User: On the target's surface, Asp80 stands out: an acidic loop residue at the edge of a mostly helical site, with the lysines Lys86, Lys89 and Lys129 nearby. The target is actin-related protein 2/3 complex subunit 5 from Basidiomycota, part of the machinery that starts branched actin filaments. The binder is a nanobody, which grips with three loops, CDR1 to CDR3. What does it put against this site at the start?

Target sequence: MSASTAALSGTNFRRIDIDQYDEDRVDPSSLYHPDPRGPAQALAGAQEKDRTVRGLLQRGDVGSALKEVLREGEWPYGEDSVPETKQAKATALATVLSILNSTRSTDIPALVQQLDPSEQVTLMKYLYKAMENLGDTSGNVVLGWHEKLTEVAGIGCIVRVMSDRRRV

Starting binder sequence: QVQLVESGGGLVQAGGSLRLSCAASGITSVILNMAWYRQDPGKQRALVARITLSGFANYDDSVKGRFTISRDNAKNTVHLQMNSLKPEDTAVYYCNAKIYNDRNDYWGQGTQVTVSS

Folding the sequences together gives this model.
């Protein structure tokens, strides 16, 4: 006799199979916001922006280069496990690094002030990503940009970076 | 396993040229940066030149105009063309690579460059 099963009176609707919880839990990797463009389009877009930025940097137009690479809705943020998405994200990061390395430190405050709040959050995401990938030997430029961006954008920018599920 | 193998070092007279090459193998991700560093006896390695995935290059001031870094992304190779060499350029040169989403630094075993006066 199934006991009664016990009827789990008390309106608890959950099944008693604890293994069910483990199987139903959200995979932490699914917490990233998907990129609606699909992997091939994201890669092609990142490569086109890289070419555009290279041209702007050759002309000395760092401000337009920053706004191009940081434009809302256009930077790649899909899942790293997808090869073309990984390539797109690496290309975008490399494009940002080219801009950071080509900029005089005395120009950074004015450049950051030209960015709107969304662009500032995106730049901060790239700075933290750069710190994760570059190690100690390449950090001075990135740390300089981080310092100036924080001075202009405030601590709230950092909080928004940490709460935004779109990952560079 | 990621491996970097340098070649092209050697002995050369001042004013001469050398071309260093570095091939990366075992790459399962994307190489963001490739670079050349030099090391003098008893000193830390110092950056000579770096090139990003997009081809943007940076140089130490002492080598600008004389050295040119280039990379071939399809072959995962980086080159350093060293022209107008001076005795001060004598050092062990190391290839370095930084890989996307990998915190490790990868280094070659080094290649000796000796510039005699």
């Amino acid at each position: 006799m199934s006991a009664s099963t016990a009827a789990l009176s008390g309106t608890n609707f959950r099944r008693i199979d604890i293994d069910q919880y483990d199987e139903d839990r959200v995979d932490p990797s699914s917490l990233y916001h998907p990129d609606p463009r699909g992997p091939a389009q994201a890669l092609a877009g990142a490569q086109e922006k890289d070419r555009t930025v290279r041209g702007l940097l050759q002309r000395g137009d760092v401000g337009s280069a920053l706004k191009e690479v940081l434009r809302e809705g256009e930077w790649p943020y899909g899942e790293d496990s997808v090869p073309e998405t990984k390539q797109a994200k690496a290309t975008a990061l490399a494009t940002v690094l080219s801009i950071l390395n080509s900029t005089r430190s005395t120009d950074i405050p004015a450049l950051v002030q030209q960015l709107d709040p969304s662009e500032q959050v995106t730049l901060m995401k790239y700075l933290y990503k750069a710190m994760e990938n570059l190690g100690d030997t390449s950090g001075n430029v990135v740390l300089g940009w981080h310092e100036k961006l924080t001075e202009v954008a405030g601590i709230g920018c950092i909080v928004r970076v940490m709460s935004d599920r779109r990952r560079v | 396993q990621v491996q970097l193998v340098e070649s092209g070092g050697g002995l050369v007279q001042a004013g001469g040229s050398l071309r260093l090459s570095c091939a990366a193998s075992g790459i399962t991700s994307v190489i963001l940066n490739m670079a050349w560093y030099r090391q003098d006896p008893g000193k830390q390695r110092a950056l000579v030149a770096r090139i990003t995935l997009s081809g943007f290059a940076n140089y130490d001031d002492s080598v600008k105009g004389r050295f040119t870094i280039s990379r071939d992304n399809a072959k995962n190779t980086v080159h350093l063309q060293m022209n107008s060499l001076k005795p001060e350029d004598t050092a062990v040169y190391y290839c370095n690579a930084k890989i996307y989403n990998d915190r490790n630094d990868y280094w070659g075993q080094g290649t000796q460059v000796t510039v005699s006066s």

Expert: Numbering runs straight along each chain, not by an antibody scheme. In the starting model, the binder's Asn101 hydrogen-bonds to the target's Asp80 and Lys129, and the binder's Tyr100 lies against the target's lysines. Its Leu32 and Leu53 cover the target's Ala90, and its Phe56 rests on the target's Ser98. All of this is modelled, and every change in binding discussed here is a computed prediction, not a laboratory measurement.

User: Take tyrosine in place of Arg50. In CDR2, the binder's Arg50 only grazes the target's Asn101, Thr137 and Ser138. Is this variant predicted to hold onto the target as well as before?

Expert: Yes, and far better by the prediction, so it becomes the best design so far. Tyr50 lies against the target's Thr137 and hydrogen-bonds to that residue's backbone. The binder's Asn33 also gains a hydrogen bond to Thr137. A likely reason is that an aromatic ring makes more of this uncharged patch than arginine's charge does.

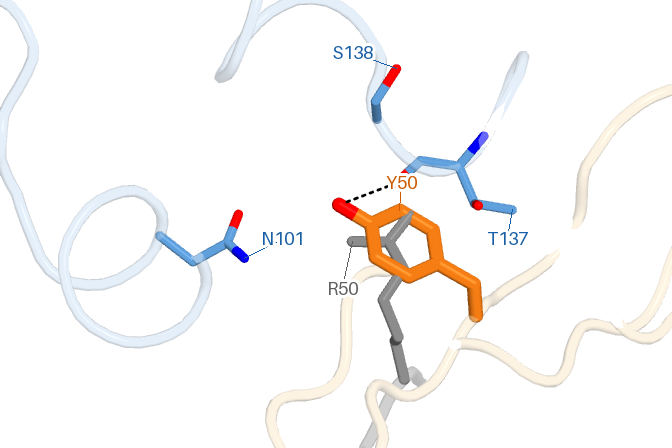
Tyrosine (orange) in place of the binder's Arg50 (gray), beside the target's Asn101, Thr137 and Ser138 (blue). The close-ups each come from a single predicted structure, whose polar contacts are dashed; the description keeps to bonds found in a majority of the models.

User: The next candidate pairs valine in place of Leu32 with serine in place of Tyr50. The binder's Leu32, in CDR1, touches the target's Ala90, Leu93, Asn133 and Leu134; Tyr50 has the Thr137 contacts just described. Is it predicted to bind less or more avidly than the best design so far?

Expert: Far less avidly, by the prediction, and the best design so far stays. Val32 reaches only the target's Leu93 and Ala94, and Ser50 keeps no steady contact. Both new side chains are smaller, which probably leaves less surface buried, but the pair can't show which mutation costs more.

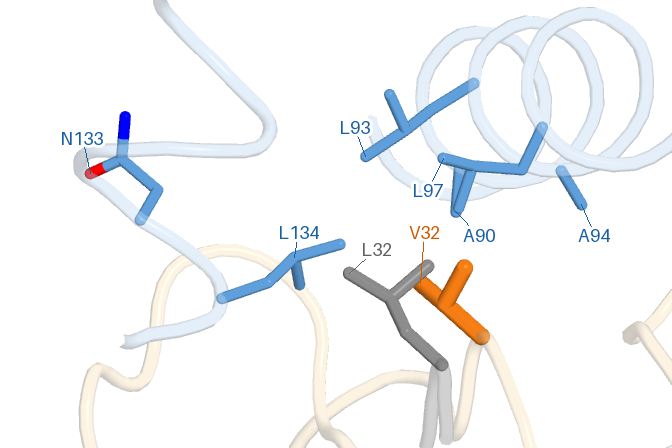
Valine in place of the binder's Leu32, near the target's Ala90, Leu93, Ala94, Leu97, Asn133 and Leu134.

User: Now arginine in place of Asn33, together with arginine in place of Ile99. The binder's Asn33, in CDR1, touches the target's Leu134 and Thr137 and hydrogen-bonds to Thr137. Ile99, in CDR3, just brushes the target's Asn133. How does the candidate compare with the best design so far in predicted affinity?

Expert: It is predicted to fall far short, and is set aside. The model gives no trustworthy placement, so there are no new contacts to read. Two long, charged side chains replacing smaller neutral ones may be hard to fit here, though their separate effects are unknown.

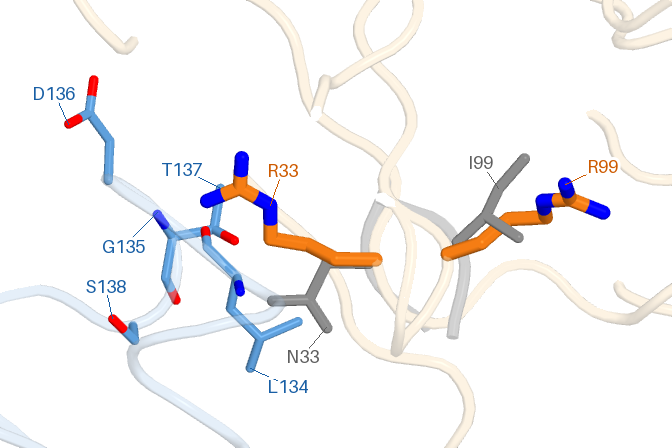
Arginines in place of the binder's Asn33 and Ile99, laid onto the earlier pose near the target's Leu134, Gly135, Asp136, Thr137 and Ser138.

User: Consider glycine in place of Asn33 with asparagine in place of Arg103. Asn33 has the same contacts as before, and the binder's Arg103, in CDR3, forms a salt bridge with the target's Glu132. After these mutations, is the binder expected to attach better than before?

Expert: No, it is expected to attach far less well, and the best design so far is unchanged. Again the placement can't be trusted. Glycine has no side chain to replace asparagine's contacts, and asparagine has no charge to pair with Glu132. Either loss could matter, and this candidate doesn't separate them.

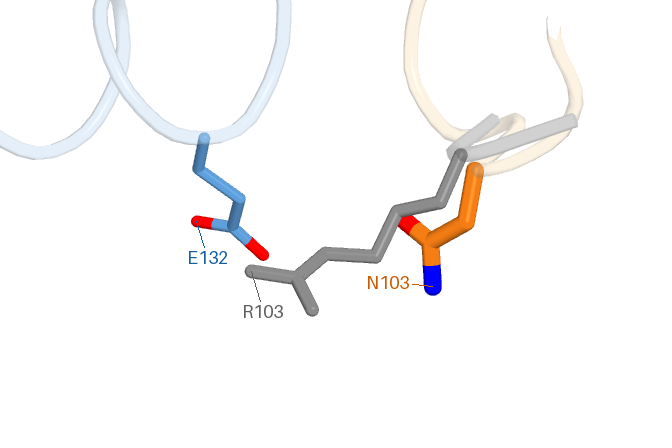
Asparagine in place of the binder's Arg103, laid onto the earlier pose beside the target's Glu132.

User: Classify the next candidate as affinity-enhancing, affinity-reducing or neutral in the predictions: glycine in place of Tyr50 and proline in place of Phe56. Both sit in CDR2. Tyr50 touches the target's Thr137, and Phe56 lies against the target's Asn101.

Expert: Affinity-reducing, and strongly so, as predicted; it isn't kept. Gly50 has no steady contact, while Pro56 turns up against the target's Glu147 and Thr150, because the whole binder is placed differently. Losing two aromatic rings at once may have undone the original placement, but the blame can't be divided.

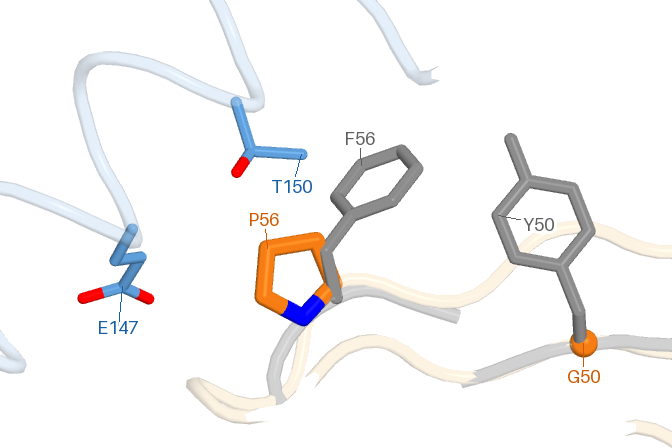
Glycine in place of the binder's Tyr50 and proline in place of Phe56, with the old binder laid onto the new pose near the target's Glu147 and Thr150.

User: Next, glutamate in place of Ser29 and asparagine in place of Ser54. The binder's Ser29, in CDR1, is just within reach of the target's Lys86; Ser54, in CDR2, hydrogen-bonds to the target's Ser98. Does this variant still hold on as well, according to the prediction?

Expert: Yes, and better by the prediction, so both mutations are carried forward. Glu29 forms a salt bridge with the target's Lys86, as opposite charges can. Asn54 keeps the hydrogen bond to Ser98, adds others to Asp50 and the backbone of Ala94, and rests on Ala94. The two came together, so neither can claim the gain.

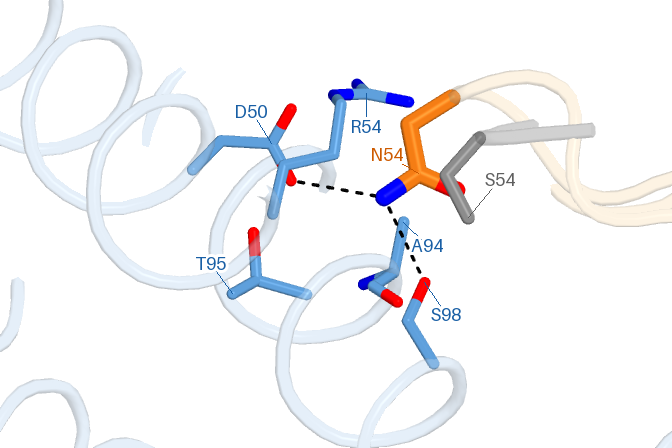
Asparagine in place of the binder's Ser54, among the target's Asp50, Arg54, Ala94, Thr95 and Ser98.

User: Suppose isoleucine takes the place of Leu32 and lysine the place of Tyr100. Leu32 touches the target's Ala90, Asn133 and Leu134. The binder's Tyr100, in CDR3, hydrogen-bonds to the target's Asp80 and lies against Asp80, Lys86, Lys89 and Lys129. Is the result predicted to bind more or less avidly than the best design so far?

Expert: Far less avidly, as predicted, so the best design so far stands. No dependable placement comes out of the model. One plausible problem is charge: Lys100 would sit among three target lysines. The swap at Leu32 is subtler, but its share is unknown.

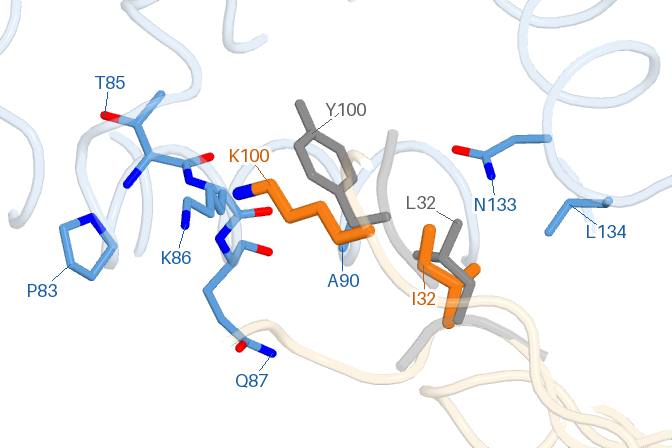
Isoleucine in place of the binder's Leu32 and lysine in place of Tyr100, laid onto the earlier pose near the target's Pro83, Thr85, Lys86, Gln87, Ala90, Asn133 and Leu134.

User: A single mutation now: aspartate in place of Asn54. The binder's Asn54 hydrogen-bonds to the target's Asp50, Ser98 and the backbone of Ala94, and also rests on Ala94. How does the variant compare in predicted affinity?

Expert: It is predicted to fall far short of the best design so far, which remains in place. The two side chains are nearly the same size, but aspartate is negative and would face the target's Asp50, so repulsion is a reasonable inference. The model offers no reliable placement to confirm it.

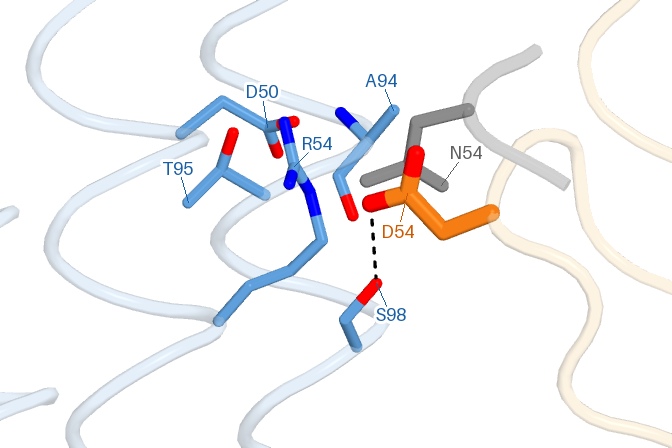
Aspartate in place of the binder's Asn54, near the target's Asp50, Arg54, Ala94, Thr95 and Ser98.

User: What about isoleucine in place of Leu53 plus leucine in place of Asn54? The binder's Leu53, in CDR2, covers the target's Ala90, and Asn54 has the contacts just listed. Is the binder predicted to attach better afterwards?

Expert: No, much less well in the prediction, and neither mutation is kept. The new placement is too uncertain to interpret. Leucine can't make the side-chain hydrogen bonds that asparagine made, which may explain part of the loss; what isoleucine contributes can't be told.

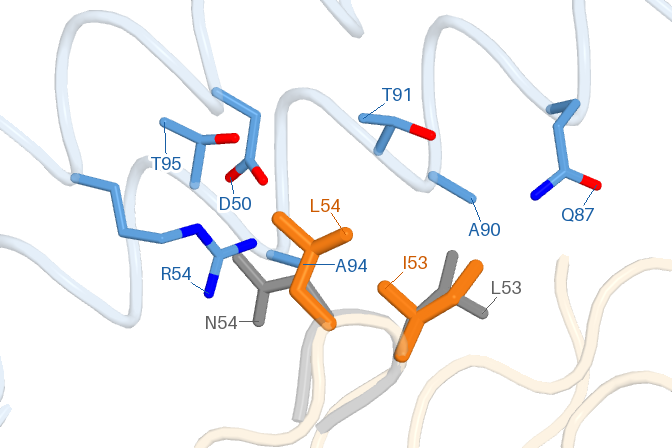
Isoleucine in place of the binder's Leu53 and leucine in place of Asn54, laid onto the earlier pose near the target's Asp50, Arg54, Gln87, Ala90, Thr91, Ala94 and Thr95.

User: Classify this one by its prediction: phenylalanine in place of Tyr50 with histidine in place of Arg103. Tyr50 rests on the target's Thr137 and hydrogen-bonds to its backbone; Arg103 has its salt bridge with the target's Glu132.

Expert: Affinity-enhancing, by a plain predicted margin, so this becomes the best design so far. Phe50 gives up tyrosine's hydrogen bond but spreads over the target's Thr137, Ser138 and Gly139. His103 hardly meets Glu132, so the salt bridge is gone. The wider aromatic contact probably helps, though the pair leaves each mutation's share open.

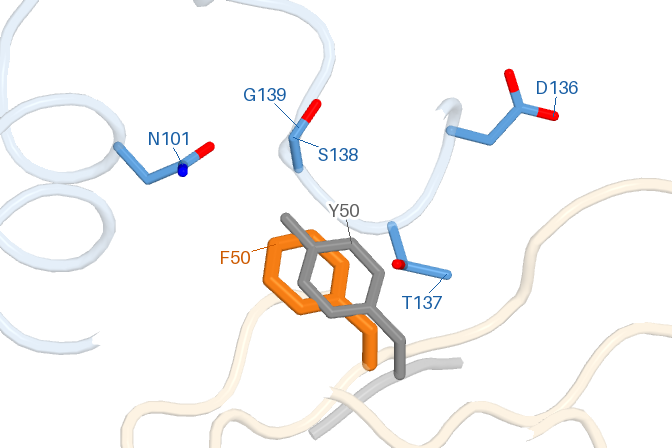
Phenylalanine in place of the binder's Tyr50, near the target's Asn101, Asp136, Thr137, Ser138 and Gly139.

User: Try histidine in place of Phe56 and isoleucine in place of Asn96. Phe56 now rests on the target's Ser98 and Asn101, while the binder's Asn96, in CDR3, is only marginally near the target's Thr137. Is this variant predicted to hold on as well as before?

Expert: No, it holds on far less well in the prediction, and the best design so far stays. His56 still meets Ser98 and Asn101, and Ile96 has no steady contact. Elsewhere, the binder's Tyr37 loses Thr137 and its Asp102 loses a backbone hydrogen bond to Asn133. These changes hardly account for so large a drop.

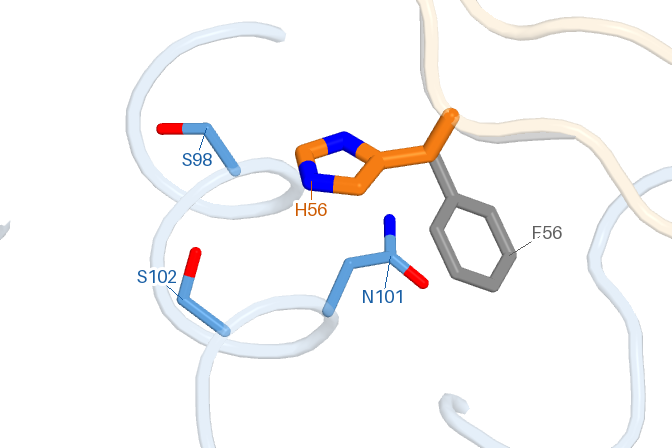
Histidine in place of the binder's Phe56, with the old binder laid onto the new pose near the target's Ser98, Asn101 and Ser102.

User: Then arginine in place of Phe50, alone. Phe50 covers the target's Thr137, Ser138 and Gly139. Less or more avid than the best design so far, by prediction?

Expert: Far less avid, as predicted, and not adopted. Arg50 only skims the target's Asn101, and the binder's Leu32 and Asn33 both lose the target's Leu134. This is the starting residue back in an improved background, and it again seems a poor match for a patch that favors an uncharged ring.

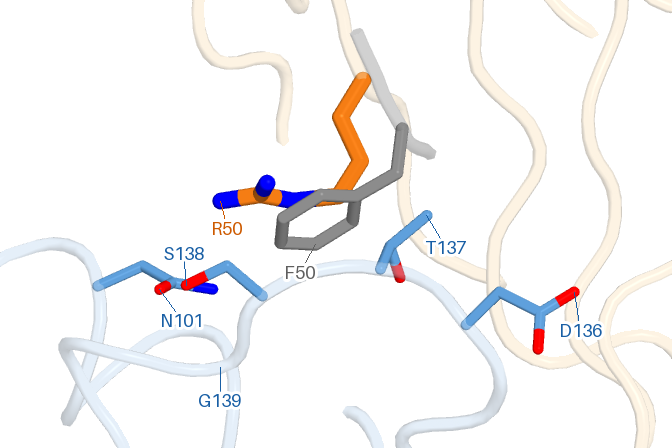
Arginine in place of the binder's Phe50, near the target's Asn101, Asp136, Thr137, Ser138 and Gly139.

User: Now serine in place of Leu53 and histidine in place of Asn54. Leu53 covers the target's Ala90. Asn54 hydrogen-bonds to the target's Asp50 and touches Ala94, and its backbone hydrogen-bonds to Arg54. How does this candidate's predicted affinity compare?

Expert: It is predicted to fall far short, so nothing changes in the best design so far. His54 is well occupied, with hydrogen bonds to Asp50 and Arg54 and contact with Ala94 and Ser98. Ser53, small and polar, no longer covers Ala90, which may be the weaker point, but the mutations weren't tested apart.

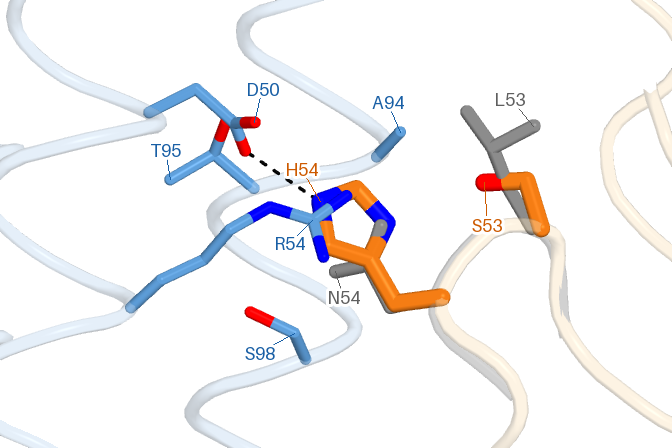
Serine in place of the binder's Leu53 and histidine in place of Asn54, with the old binder laid onto the new pose near the target's Asp50, Arg54, Ala94, Thr95 and Ser98.

User: Next come serine in place of Asn33 and leucine in place of Lys98. Asn33 touches the target's Leu134 and hydrogen-bonds to the backbone of Thr137; the binder's Lys98, in CDR3, also lies along Leu134. Would the binder be expected to attach better?

Expert: No, far less well in the prediction, and the candidate is dropped. The binder shifts on the target. Ser33 makes no steady contact, Leu98 only brushes Leu97 and Asn133, and Phe50 loses Thr137 and Ser138. Serine's shorter reach may be part of it, but the shared shift hides each mutation's effect.

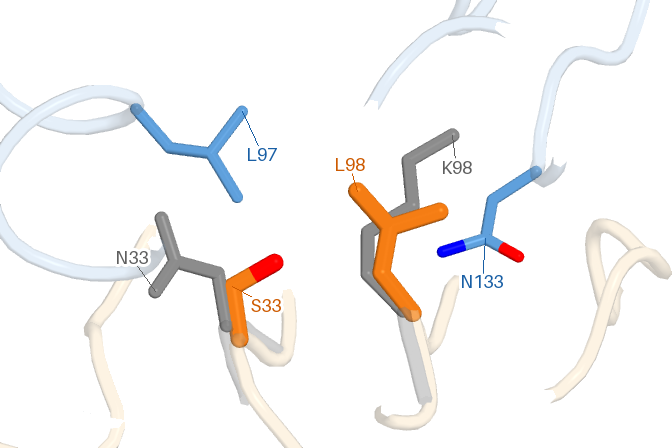
Serine in place of the binder's Asn33 and leucine in place of Lys98, with the old binder laid onto the new pose near the target's Leu97 and Asn133.

User: Classify glutamine in place of Tyr100, on its own, by its prediction. Tyr100 hydrogen-bonds to the target's Asp80 and lies against Asp80 and Lys86.

Expert: Affinity-reducing, by a large predicted margin; Tyr100 stays. The model gives no firm placement for the variant. Glutamine is polar and could still hydrogen-bond, but it has no aromatic ring, so the ring itself probably matters here.

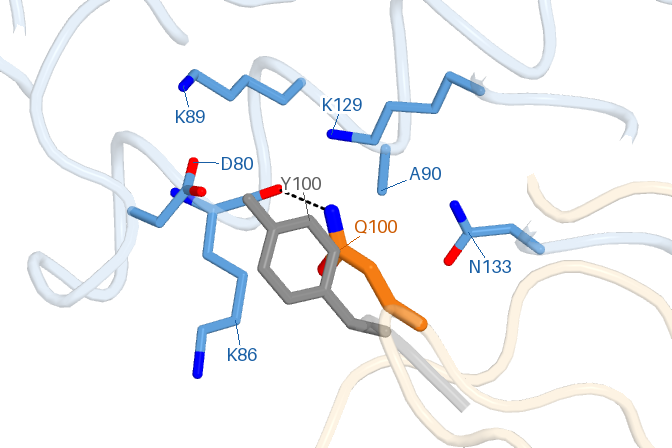
Glutamine in place of the binder's Tyr100, near the target's Asp80, Lys86, Lys89, Ala90, Lys129 and Asn133.

User: Consider valine in place of Ala35 with serine in place of Asn101. The binder's Ala35, at the CDR1 end, is only just near the target's Thr137. Asn101 hydrogen-bonds to the target's Asp80 and Lys129, and through its backbone to Asn133. Is the grip predicted to be as good?

Expert: No, it is predicted to be far weaker, and the best design so far holds. Val35 does rest on Thr137, but Ser101 loses all those hydrogen bonds, and Glu29 loses its salt bridge with Lys86. Serine is shorter than asparagine, a likely factor, though Val35 may share the blame.

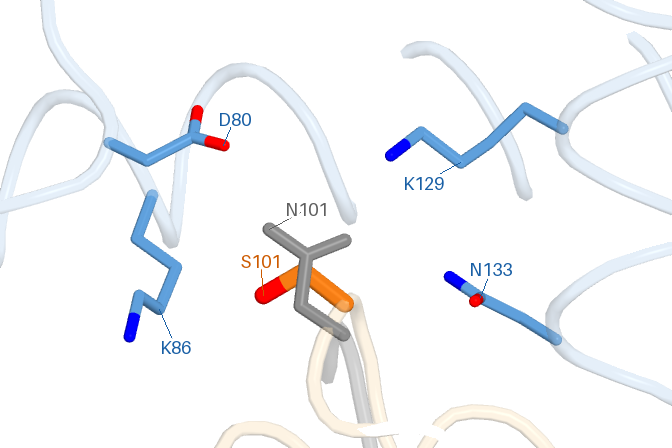
Serine in place of the binder's Asn101, near the target's Asp80, Lys86, Lys129 and Asn133.

User: And alanine in place of Thr52? This CDR2 residue of the binder touches the target's Ala94 and Leu97. Is the variant predicted to be less or more avid?

Expert: About equally avid, by the prediction, so the best design so far is kept. Ala52 remains loosely near both residues. The binder's Asn33 gains contact with Thr137, while its Asn101 loses the hydrogen bond to Lys129. Threonine's extra atoms seem to add little here.

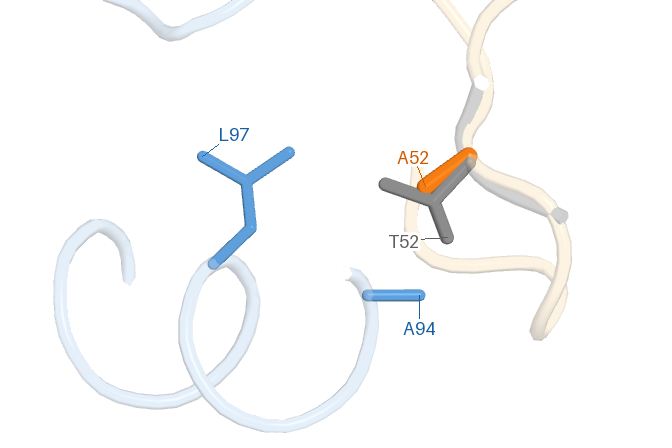
Alanine in place of the binder's Thr52, beside the target's Ala94 and Leu97.

User: Which design comes out best overall, then?

Expert: The one with Glu29, Phe50, Asn54 and His103. It is predicted to bind far better than the start, with a confidently modelled interface, though whether it really binds is unknown.

Best design sequence: QVQLVESGGGLVQAGGSLRLSCAASGITEVILNMAWYRQDPGKQRALVAFITLNGFANYDDSVKGRFTISRDNAKNTVHLQMNSLKPEDTAVYYCNAKIYNDHNDYWGQGTQVTVSS

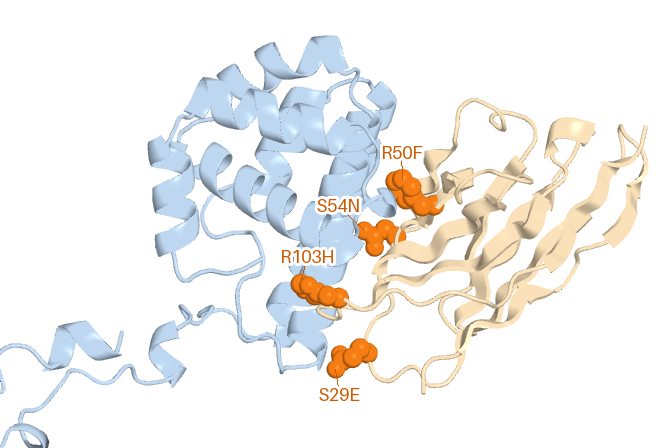
The whole complex, target pale blue and binder pale orange, with the side chains that differ from the start as orange spheres.

User: What does this target want from a binder?

Expert: The predictions favor an aromatic residue at binder position 50, against the target's Thr137, Ser138 and Gly139. Tyrosine helped alone and phenylalanine came with a further gain, while arginine, tested alone, did badly; serine and glycine failed only in pairs. They also favor tyrosine at 100, beside the target's Asp80 and Lys86: glutamine alone was costly, and lysine failed alongside another mutation.

At 54, a small, neutral, polar residue suits the surroundings of the target's Asp50. Asparagine arrived with a gain, and aspartate alone was costly, so a negative charge there is best avoided. Leucine and histidine also did badly, but only in company.

Other advice is more tentative. Keeping Leu32 and Leu53 against Ala90, Asn33 near Leu134 and Thr137, Phe56 on Ser98 and Asn101, and Asn101 bonded to Asp80 and Lys129 looks prudent, since every candidate that changed them fell far short, always with a second mutation present. Glu29 pairs sensibly with Lys86 but was never tested alone. Position 52 tolerates alanine, and the salt bridge from Arg103 to Glu132 seems dispensable, since the best design lacks it.